The target is a SiaC family regulatory phosphoprotein domain-containing protein from Pseudomonadota.

Target sequence: MDNLYIAATTTSPEIDFQFDQNVLTFRGESYPENAAAFYAPVIEQLRAYLASCRDVVITVEVTLTYFNSSSTKMLFSVFDALDQAASAGNQVLVRWFRDAEDETILEFGEELQADFTAIQFTDCPVAT

Starting nanobody, numbered sequentially along the chain: QVQLQESGGGLVQAGGSLRLSCAASAAINGNYWVGWYRQAPGKERAAAAAATPSGVTRAADSVKGRFTISRDNAKNTVYLQMNSLKPEDTAVYYCAAGNVLSINYQYWGQGTQVTVSS

A model of the two together, with the target as the first chain:
């Protein structure tokens, strides 16, 4: 299947899914006017990719410096799909990059880790 | 401030190889994305390869399998190994670095010319 790239805007993140290399990246800020409309094709492509994965190591890098509540709902759907793939025998490595002093993003990452126990979640604080 | 300086460009025949180096004036490992960009005559500057602080690398589709980005943290140097070069790879190649939390690369080199002849 073809790789997925969506350029960042002022309200939506860069999506860079290199399916042929098993590297998935989210980068930027996320507060689109319609989070479901932005994320629906992303989640659809992600689910199709994950359904084709067997005994694969998948690297996910998330560098979201801000996201609103509607985006958090969509991110839960993303991580649920990743967690299901991990439970199905893939190794899913999530690296959660954040400002070292941003406790809000830290706490959301902790919620994801608590809910999605099959993924290998690493908090990656960055000094700025 | 971080200053970046590219080297290793030049004239090479199609099918050949070339290794570009990018020296950084300060440590750029840890919290920085690094990348190589190129600009062909009359075109916009485009990404060729990038690496995350954790060492995950990416390459543009047009160079995938032929170009490899790497870094030597002890030397504060980023490399681009270019194999199986084609005339369409002719461009000015720029090294870039930016904090992983920033959307934009903050530091850019001045560029090095790569010319691939048939």
């Amino acid at each position: 299947m073809d790789n997925l790239y969506i350029a960042a805007t002022t309200t939506s993140p860069e999506i860079d899914f290199q399916f042929d290399q098993n590297v998935l990246t989210f980068r930027g800020e996320s507060y689109p006017e319609n989070a479901a409309a932005f994320y629906a094709p992303v989640i659809e492509q992600l689910r199709a990719y994950l359904a084709s994965c067997r005994d694969v190591v998948i690297t996910v890098e998330v560098t979201l410096t801000y996201f609103n509540s509607s985006s958090t709902k969509m991110l839960f759907s993303v991580f649920d799909a990743l967690d299901q793939a991990a439970s199905a025998g893939n190794q899913v490595l999530v690296r959660w990059f954040r400002d070292a002093e941003d406790e809000t993003i830290l706490e959301f990452g902790e919620e994801l880790q608590a809910d999605f126990t099959a993924i290998q979640f690493t908090d990656c604080p960055v000094a700025t | 401030q971080v200053q970046l300086q590219e080297s290793g460009g030049g004239l090479v025949q199609a099918g050949g190889s070339l290794r570009l180096s990018c020296a950084a004036s300060a440590a750029i490992n840890g919290n920085y994305w690094v990348g190589w960009y190129r600009q062909a005559p009359g075109k916009e500057r485009a990404a060729a390869a990038a690496a995350t602080p954790s060492g995950v690398t990416r390459a543009a589709d047009s160079v995938k399998g032929r170009f490899t980005i790497s870094r030597d943290n002890a030397k504060n140097t980023v490399y681009l190994q270019m194999n199986s070069l084609k005339p369409e790879d002719t461009a000015v190649y720029y090294c870039a670095a930016g904090n992983v939390l920033s959307i934009n690369y903050q530091y850019w080199g001045q560029g090095t010319q790569v010319t691939v002849s048939s």

All structures and binding effects here were computed, and only experiments could confirm them.

## Round 1: Leu101 to Phe

The first swap changed Leu101, in the nanobody's CDR3 loop, to Phe. The starting design had no reliable placement on the target, so the leucine had no known partners. Predicted binding was weaker than that of the start, which remained the running best. The variant could not be placed either, leaving the drop unexplained.

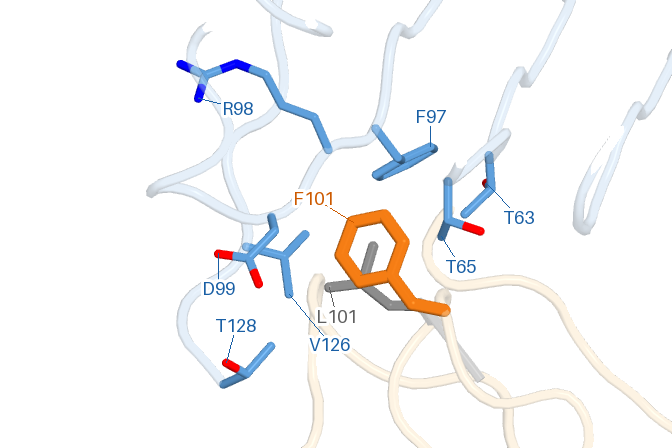
Leu101 to Phe near target Phe97, Arg98 and Val126, with the old side chain gray, the new one orange and target residues blue. Here and below, any dashes link polar atoms that lie close in one sampled model; some don't hold up in repeat predictions, and the text doesn't count them.

## Round 2: Val100 to Ser

Next door in CDR3, Val100, also without known partners, became the small, polar Ser. Modelled binding worsened. The complex remained uncertain, so no particular contact could be blamed.

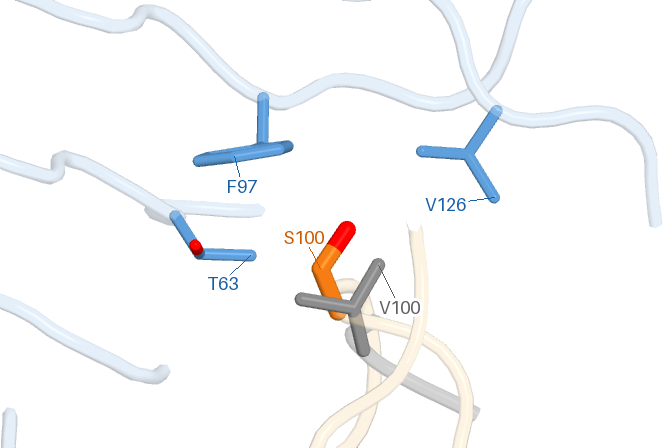
Val100 to Ser beside target Thr63, Phe97 and Val126.

## Round 3: Arg58 to Ala

In CDR2, Arg58 was cut back to Ala, removing a positive charge whose partners were still unknown. The swap was predicted to impair binding. Again, no trustworthy arrangement emerged to show why.

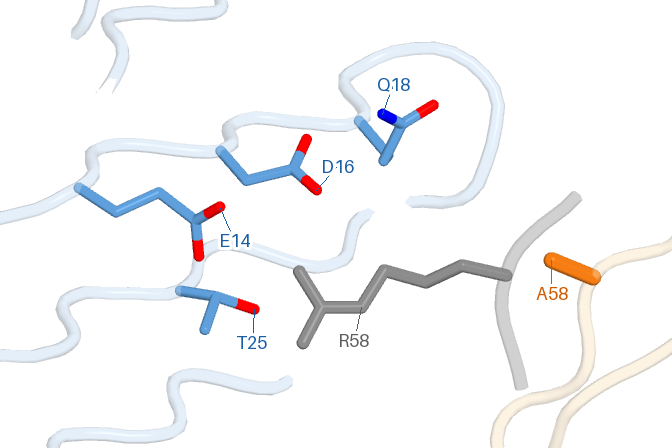
Arg58 to Ala near target Glu14, Asp16 and Thr25.

## Round 4: Leu101 to Lys

Leu101, still without defined contacts, was changed to the positively charged Lys. This variant was expected to bind less tightly than the running best. Its position was also unresolved, though the leucine had now outperformed both an aromatic and a charged replacement.

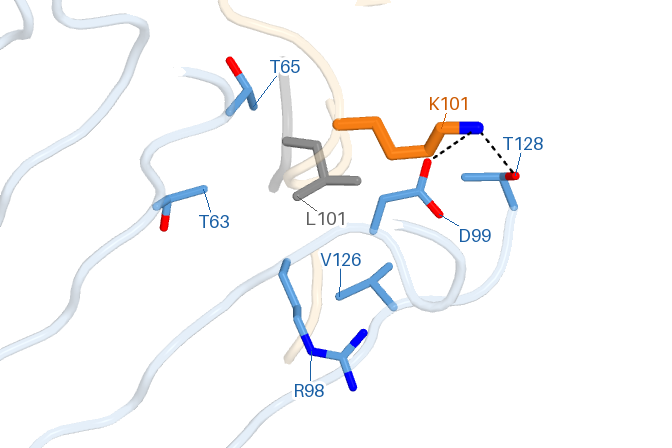
Leu101 to Lys near target Arg98, Asp99 and Val126.

## Round 5: Thr57 to His

Thr57 in CDR2, which had no established contacts, became His. Computed binding was stronger, and this variant became the running best.

The nanobody now had a credible placement, with a backbone hydrogen bond between His57 and target Gln21. A backbone bond does not require histidine, so the contact alone did not explain the gain.

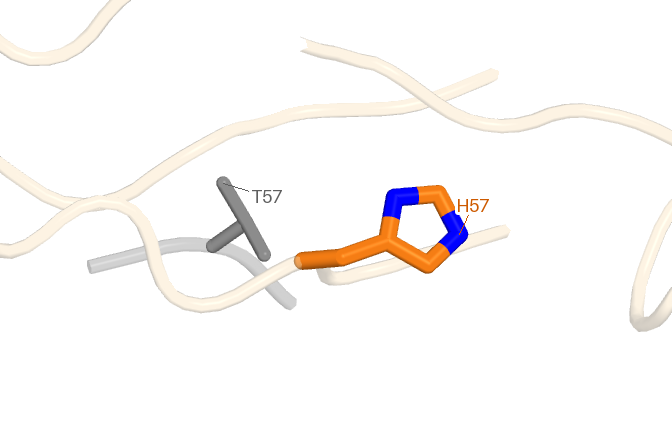
Thr57 to His, with no target residue close enough to be drawn.

## Round 6: Val100 to Ser

Val100 to Ser was tried again on the new running best, where the valine rested against target Phe97 and Val126. Predicted binding worsened sharply, and the model could no longer place the nanobody reliably. Serine is smaller and carries a hydroxyl, probably making it a poor cover for this hydrophobic patch.

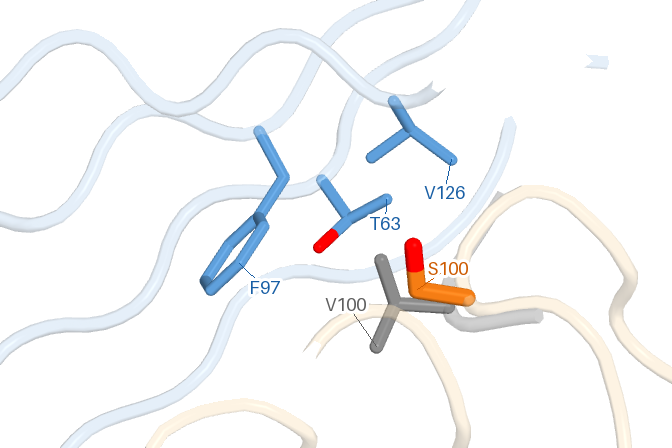
Val100 to Ser alongside target Thr63, Phe97 and Val126.

## Round 7: Ser54 to Asn

Ser54 in CDR2, hydrogen-bonded to target Glu61 through both backbone and side chain, became Asn. The swap impaired modelled binding and left the docking uncertain. Asparagine can also donate hydrogen bonds, but its longer reach may not suit a spot where the backbone already sits close to the glutamate.

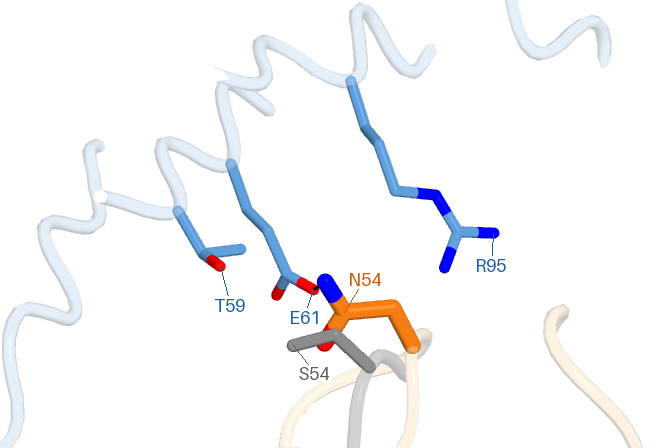
Ser54 to Asn near target Thr59, Glu61 and Arg95.

## Round 8: Leu101 to Ile

Leu101, now seen nestled among target Thr65, Arg98, Asp99 and Val126, was swapped for its isomer Ile. The variant was predicted to bind less tightly than the running best and had no dependable placement. Isoleucine is similarly hydrophobic but branches nearer the backbone. Together with the Phe and Lys results, this suggested that leucine's shape mattered.

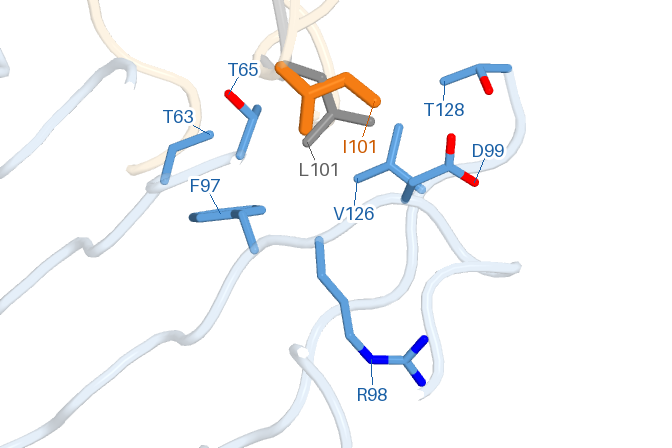
Leu101 to Ile among target Thr65, Arg98, Asp99 and Val126.

## Round 9: Arg58 to Lys, Leu101 to Phe, Ser102 to Tyr

This round combined Arg58 to Lys, Leu101 to Phe and Ser102 to Tyr. Arg58 had formed salt bridges with target Glu14 and Asp16, Leu101 had occupied its niche by Val126, and the backbone of Ser102 in CDR3 had hydrogen-bonded to target Arg27.

Computed binding was far weaker, and the interface was no longer defined. Lysine keeps the charge but may span two carboxylates less well than arginine's broad tip, and Phe101 had already fared poorly alone. The blame could not be divided among the three.

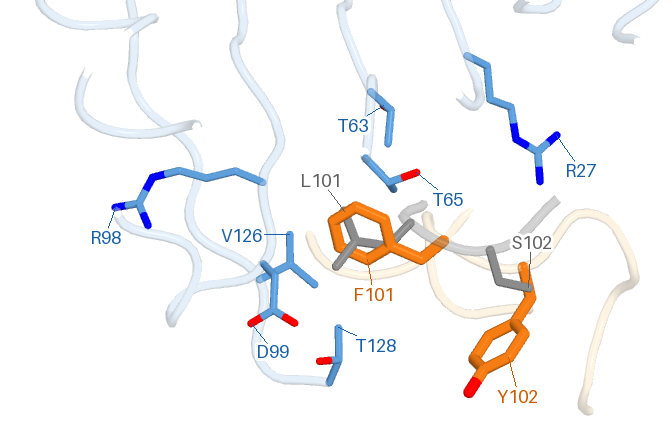
Leu101 to Phe and Ser102 to Tyr, with target Arg27, Arg98 and Val126.

## Round 10: Val56 to His

Val56 in CDR2, which leaned against target Val23, became His. Predicted binding worsened greatly, with no convincing placement left. The larger, more polar ring may have crowded this part of the target's strand.

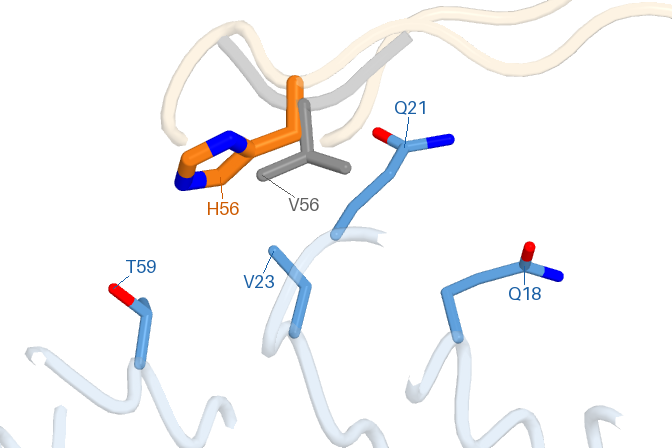
Val56 to His near target Gln18, Gln21 and Val23.

## Round 11: Thr52 to Asn, Val56 to Gly, Ser102 to Phe

Thr52 in CDR2 became Asn, Val56 became Gly and Ser102 became Phe. On the target, Thr52 had touched and hydrogen-bonded to Glu61, Val56 had met Val23, and Ser102 had made its backbone bond to Arg27. Together the swaps greatly improved modelled binding, and all were carried into the new running best.

Asn52 still touched Glu61 but lost the hydrogen bond, Gly56 only grazed Gln21 and Val23, and Phe102 kept the bond to Arg27. The nanobody's Pro53 and Ser54 now pressed against Glu61, and Ser54 gained a hydrogen bond to target Arg95, while Arg58 lost some close contact with Asp16. Removing the valine may have let CDR2 settle closer, but no swap could be credited alone.

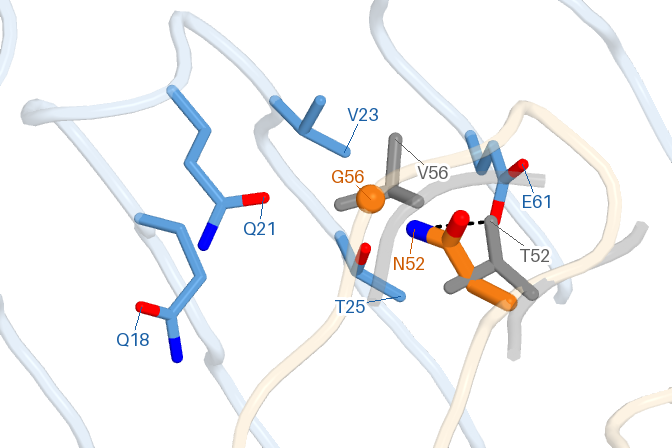
Thr52 to Asn and Val56 to Gly, with target Gln21, Val23 and Glu61.

## Round 12: Asn52 to Tyr

The new Asn52, lying against target Glu61, was changed to Tyr. This variant was expected to bind more tightly and became the running best.

Tyr52 hydrogen-bonded to target Glu14 and Asp16 and lay against Asp16 and Thr25. Its long ring probably carried the hydroxyl to acidic partners that the shorter Thr and Asn could not reach.

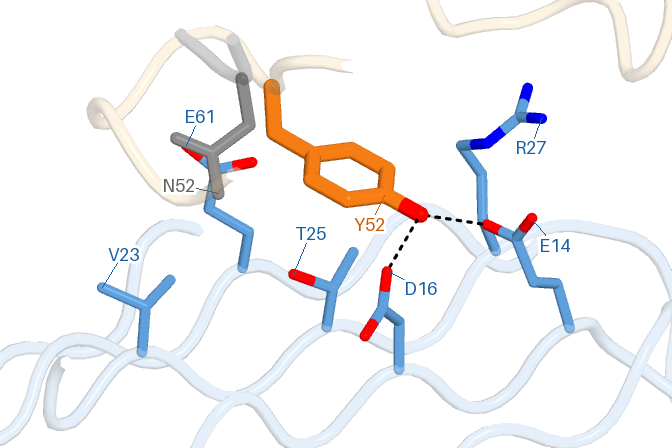
Asn52 to Tyr near target Glu14, Asp16, Thr25 and Glu61.

## Round 13: Ser54 to Ala, Gly56 to Leu, Ile103 to Leu

Ser54 became Ala, Gly56 became Leu and Ile103 in CDR3 became Leu. Ser54 had been hydrogen-bonded to target Glu61, Gly56 had skimmed Gln21 and Val23, and Ile103 had touched Ala8 and Arg27, with a backbone bond to the latter. Predicted binding was far weaker than that of the running best.

Ala54 touched Glu61 and Arg95 without hydrogen bonding, and Leu56 met Val23. Leu103 lay against Arg27 and Gly28 but lost Ala8 and the backbone bond. The nanobody's Tyr52, His57 and Val100 also lost contact with Asp16, Gln21 and Thr63, respectively. The missing hydroxyl and added bulk were plausible causes, though neither was isolated.

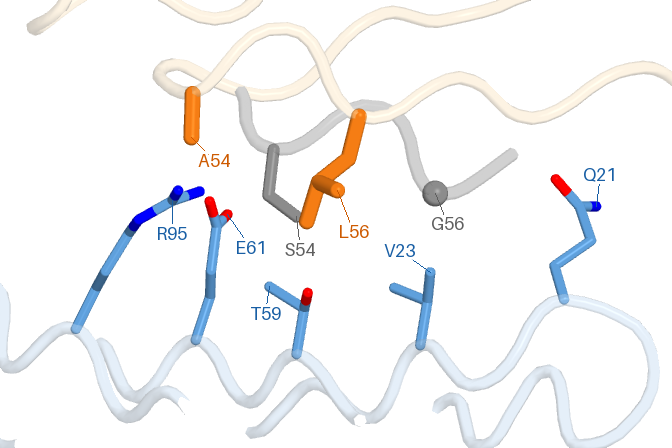
Ser54 to Ala and Gly56 to Leu, with target Val23, Glu61 and Arg95.

## Round 14: Trp33 to Met

In CDR1, Trp33, which rested against target Arg27, became Met. Computed binding improved greatly, giving a new running best.

Met33 kept the Arg27 contact, while the nanobody's Ile103 gained contact with target Gly28 and lost its backbone bond to Arg27. These shifts did not account for so large a gain, although a slimmer, flexible side chain may fit beside the arginine more easily.

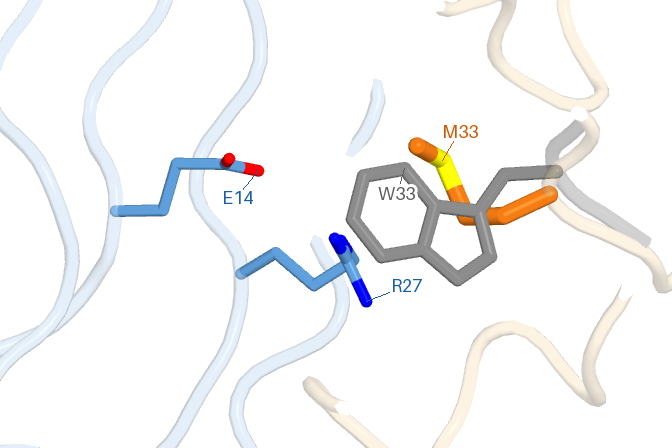
Trp33 to Met beside target Glu14 and Arg27.

## Round 15: Gly56 to Ser

Gly56, which only brushed target Gln21 and Val23, became Ser. The swap was predicted to impair binding severely.

Ser56 touched Val23, and the backbone of the nanobody's Val100 gained a hydrogen bond to target Arg27. However, Tyr52 lost close contact with Glu14, as did Pro53 with Glu61. Even a small side chain may push CDR2 out of position here, or the loop may need a backbone shape that glycine adopts most easily.

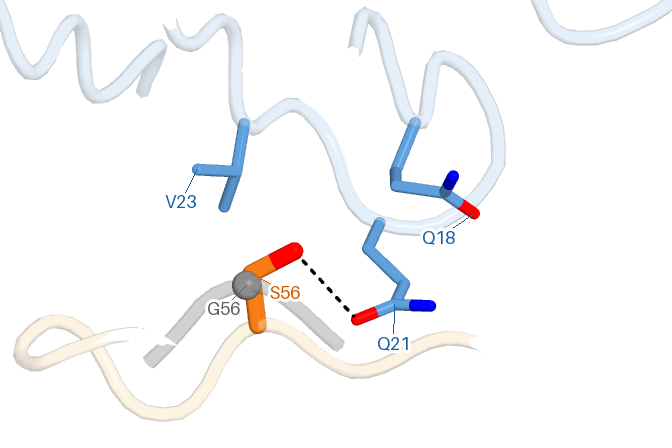
Gly56 to Ser near target Gln18, Gln21 and Val23.

## What this target wants

The best design overall came from round 14. It carried Met33, Tyr52, Gly56, His57 and Phe102, had a confidently modelled interface, and was predicted to bind far better than the start.

Final sequence: QVQLQESGGGLVQAGGSLRLSCAASAAINGNYMVGWYRQAPGKERAAAAAAYPSGGHRAADSVKGRFTISRDNAKNTVYLQMNSLKPEDTAVYYCAAGNVLFINYQYWGQGTQVTVSS

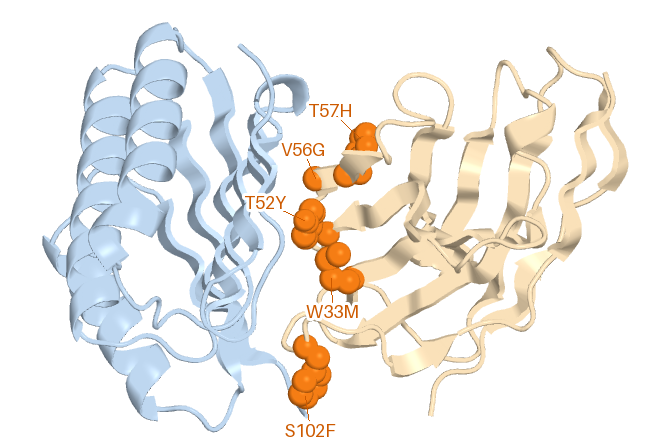
The final complex, with the target pale blue, the nanobody pale orange and side chains that differ from the start as orange spheres.

In CDR2, the predictions favor hydrogen-bond donors facing the target's acidic strands. Tyr52 and the positively charged Arg58 share target Glu14 and Asp16, with Arg58 also reaching Tyr5. The short Ser54 bonds to Glu61 and Arg95, while Pro53 rests against Glu61 and Phe97. Histidine is preferred to threonine at 57, near Gln21, and position 56 appears best left as glycine.

In CDR3, they favor well-fitted hydrophobic side chains: Val100 against target Thr63 and Phe97, and Leu101 among Thr65, Arg98, Asp99 and Val126. Target Arg27 is met by the flexible Met33, by Ile103 and by the backbone of Phe102, whose ring was never tested alone.

The predictions argue against serine at 100, a reshaped or charged residue at 101, lengthening Ser54 to asparagine, stripping the charge from 58, tryptophan at 33, and adding a side chain back at 56.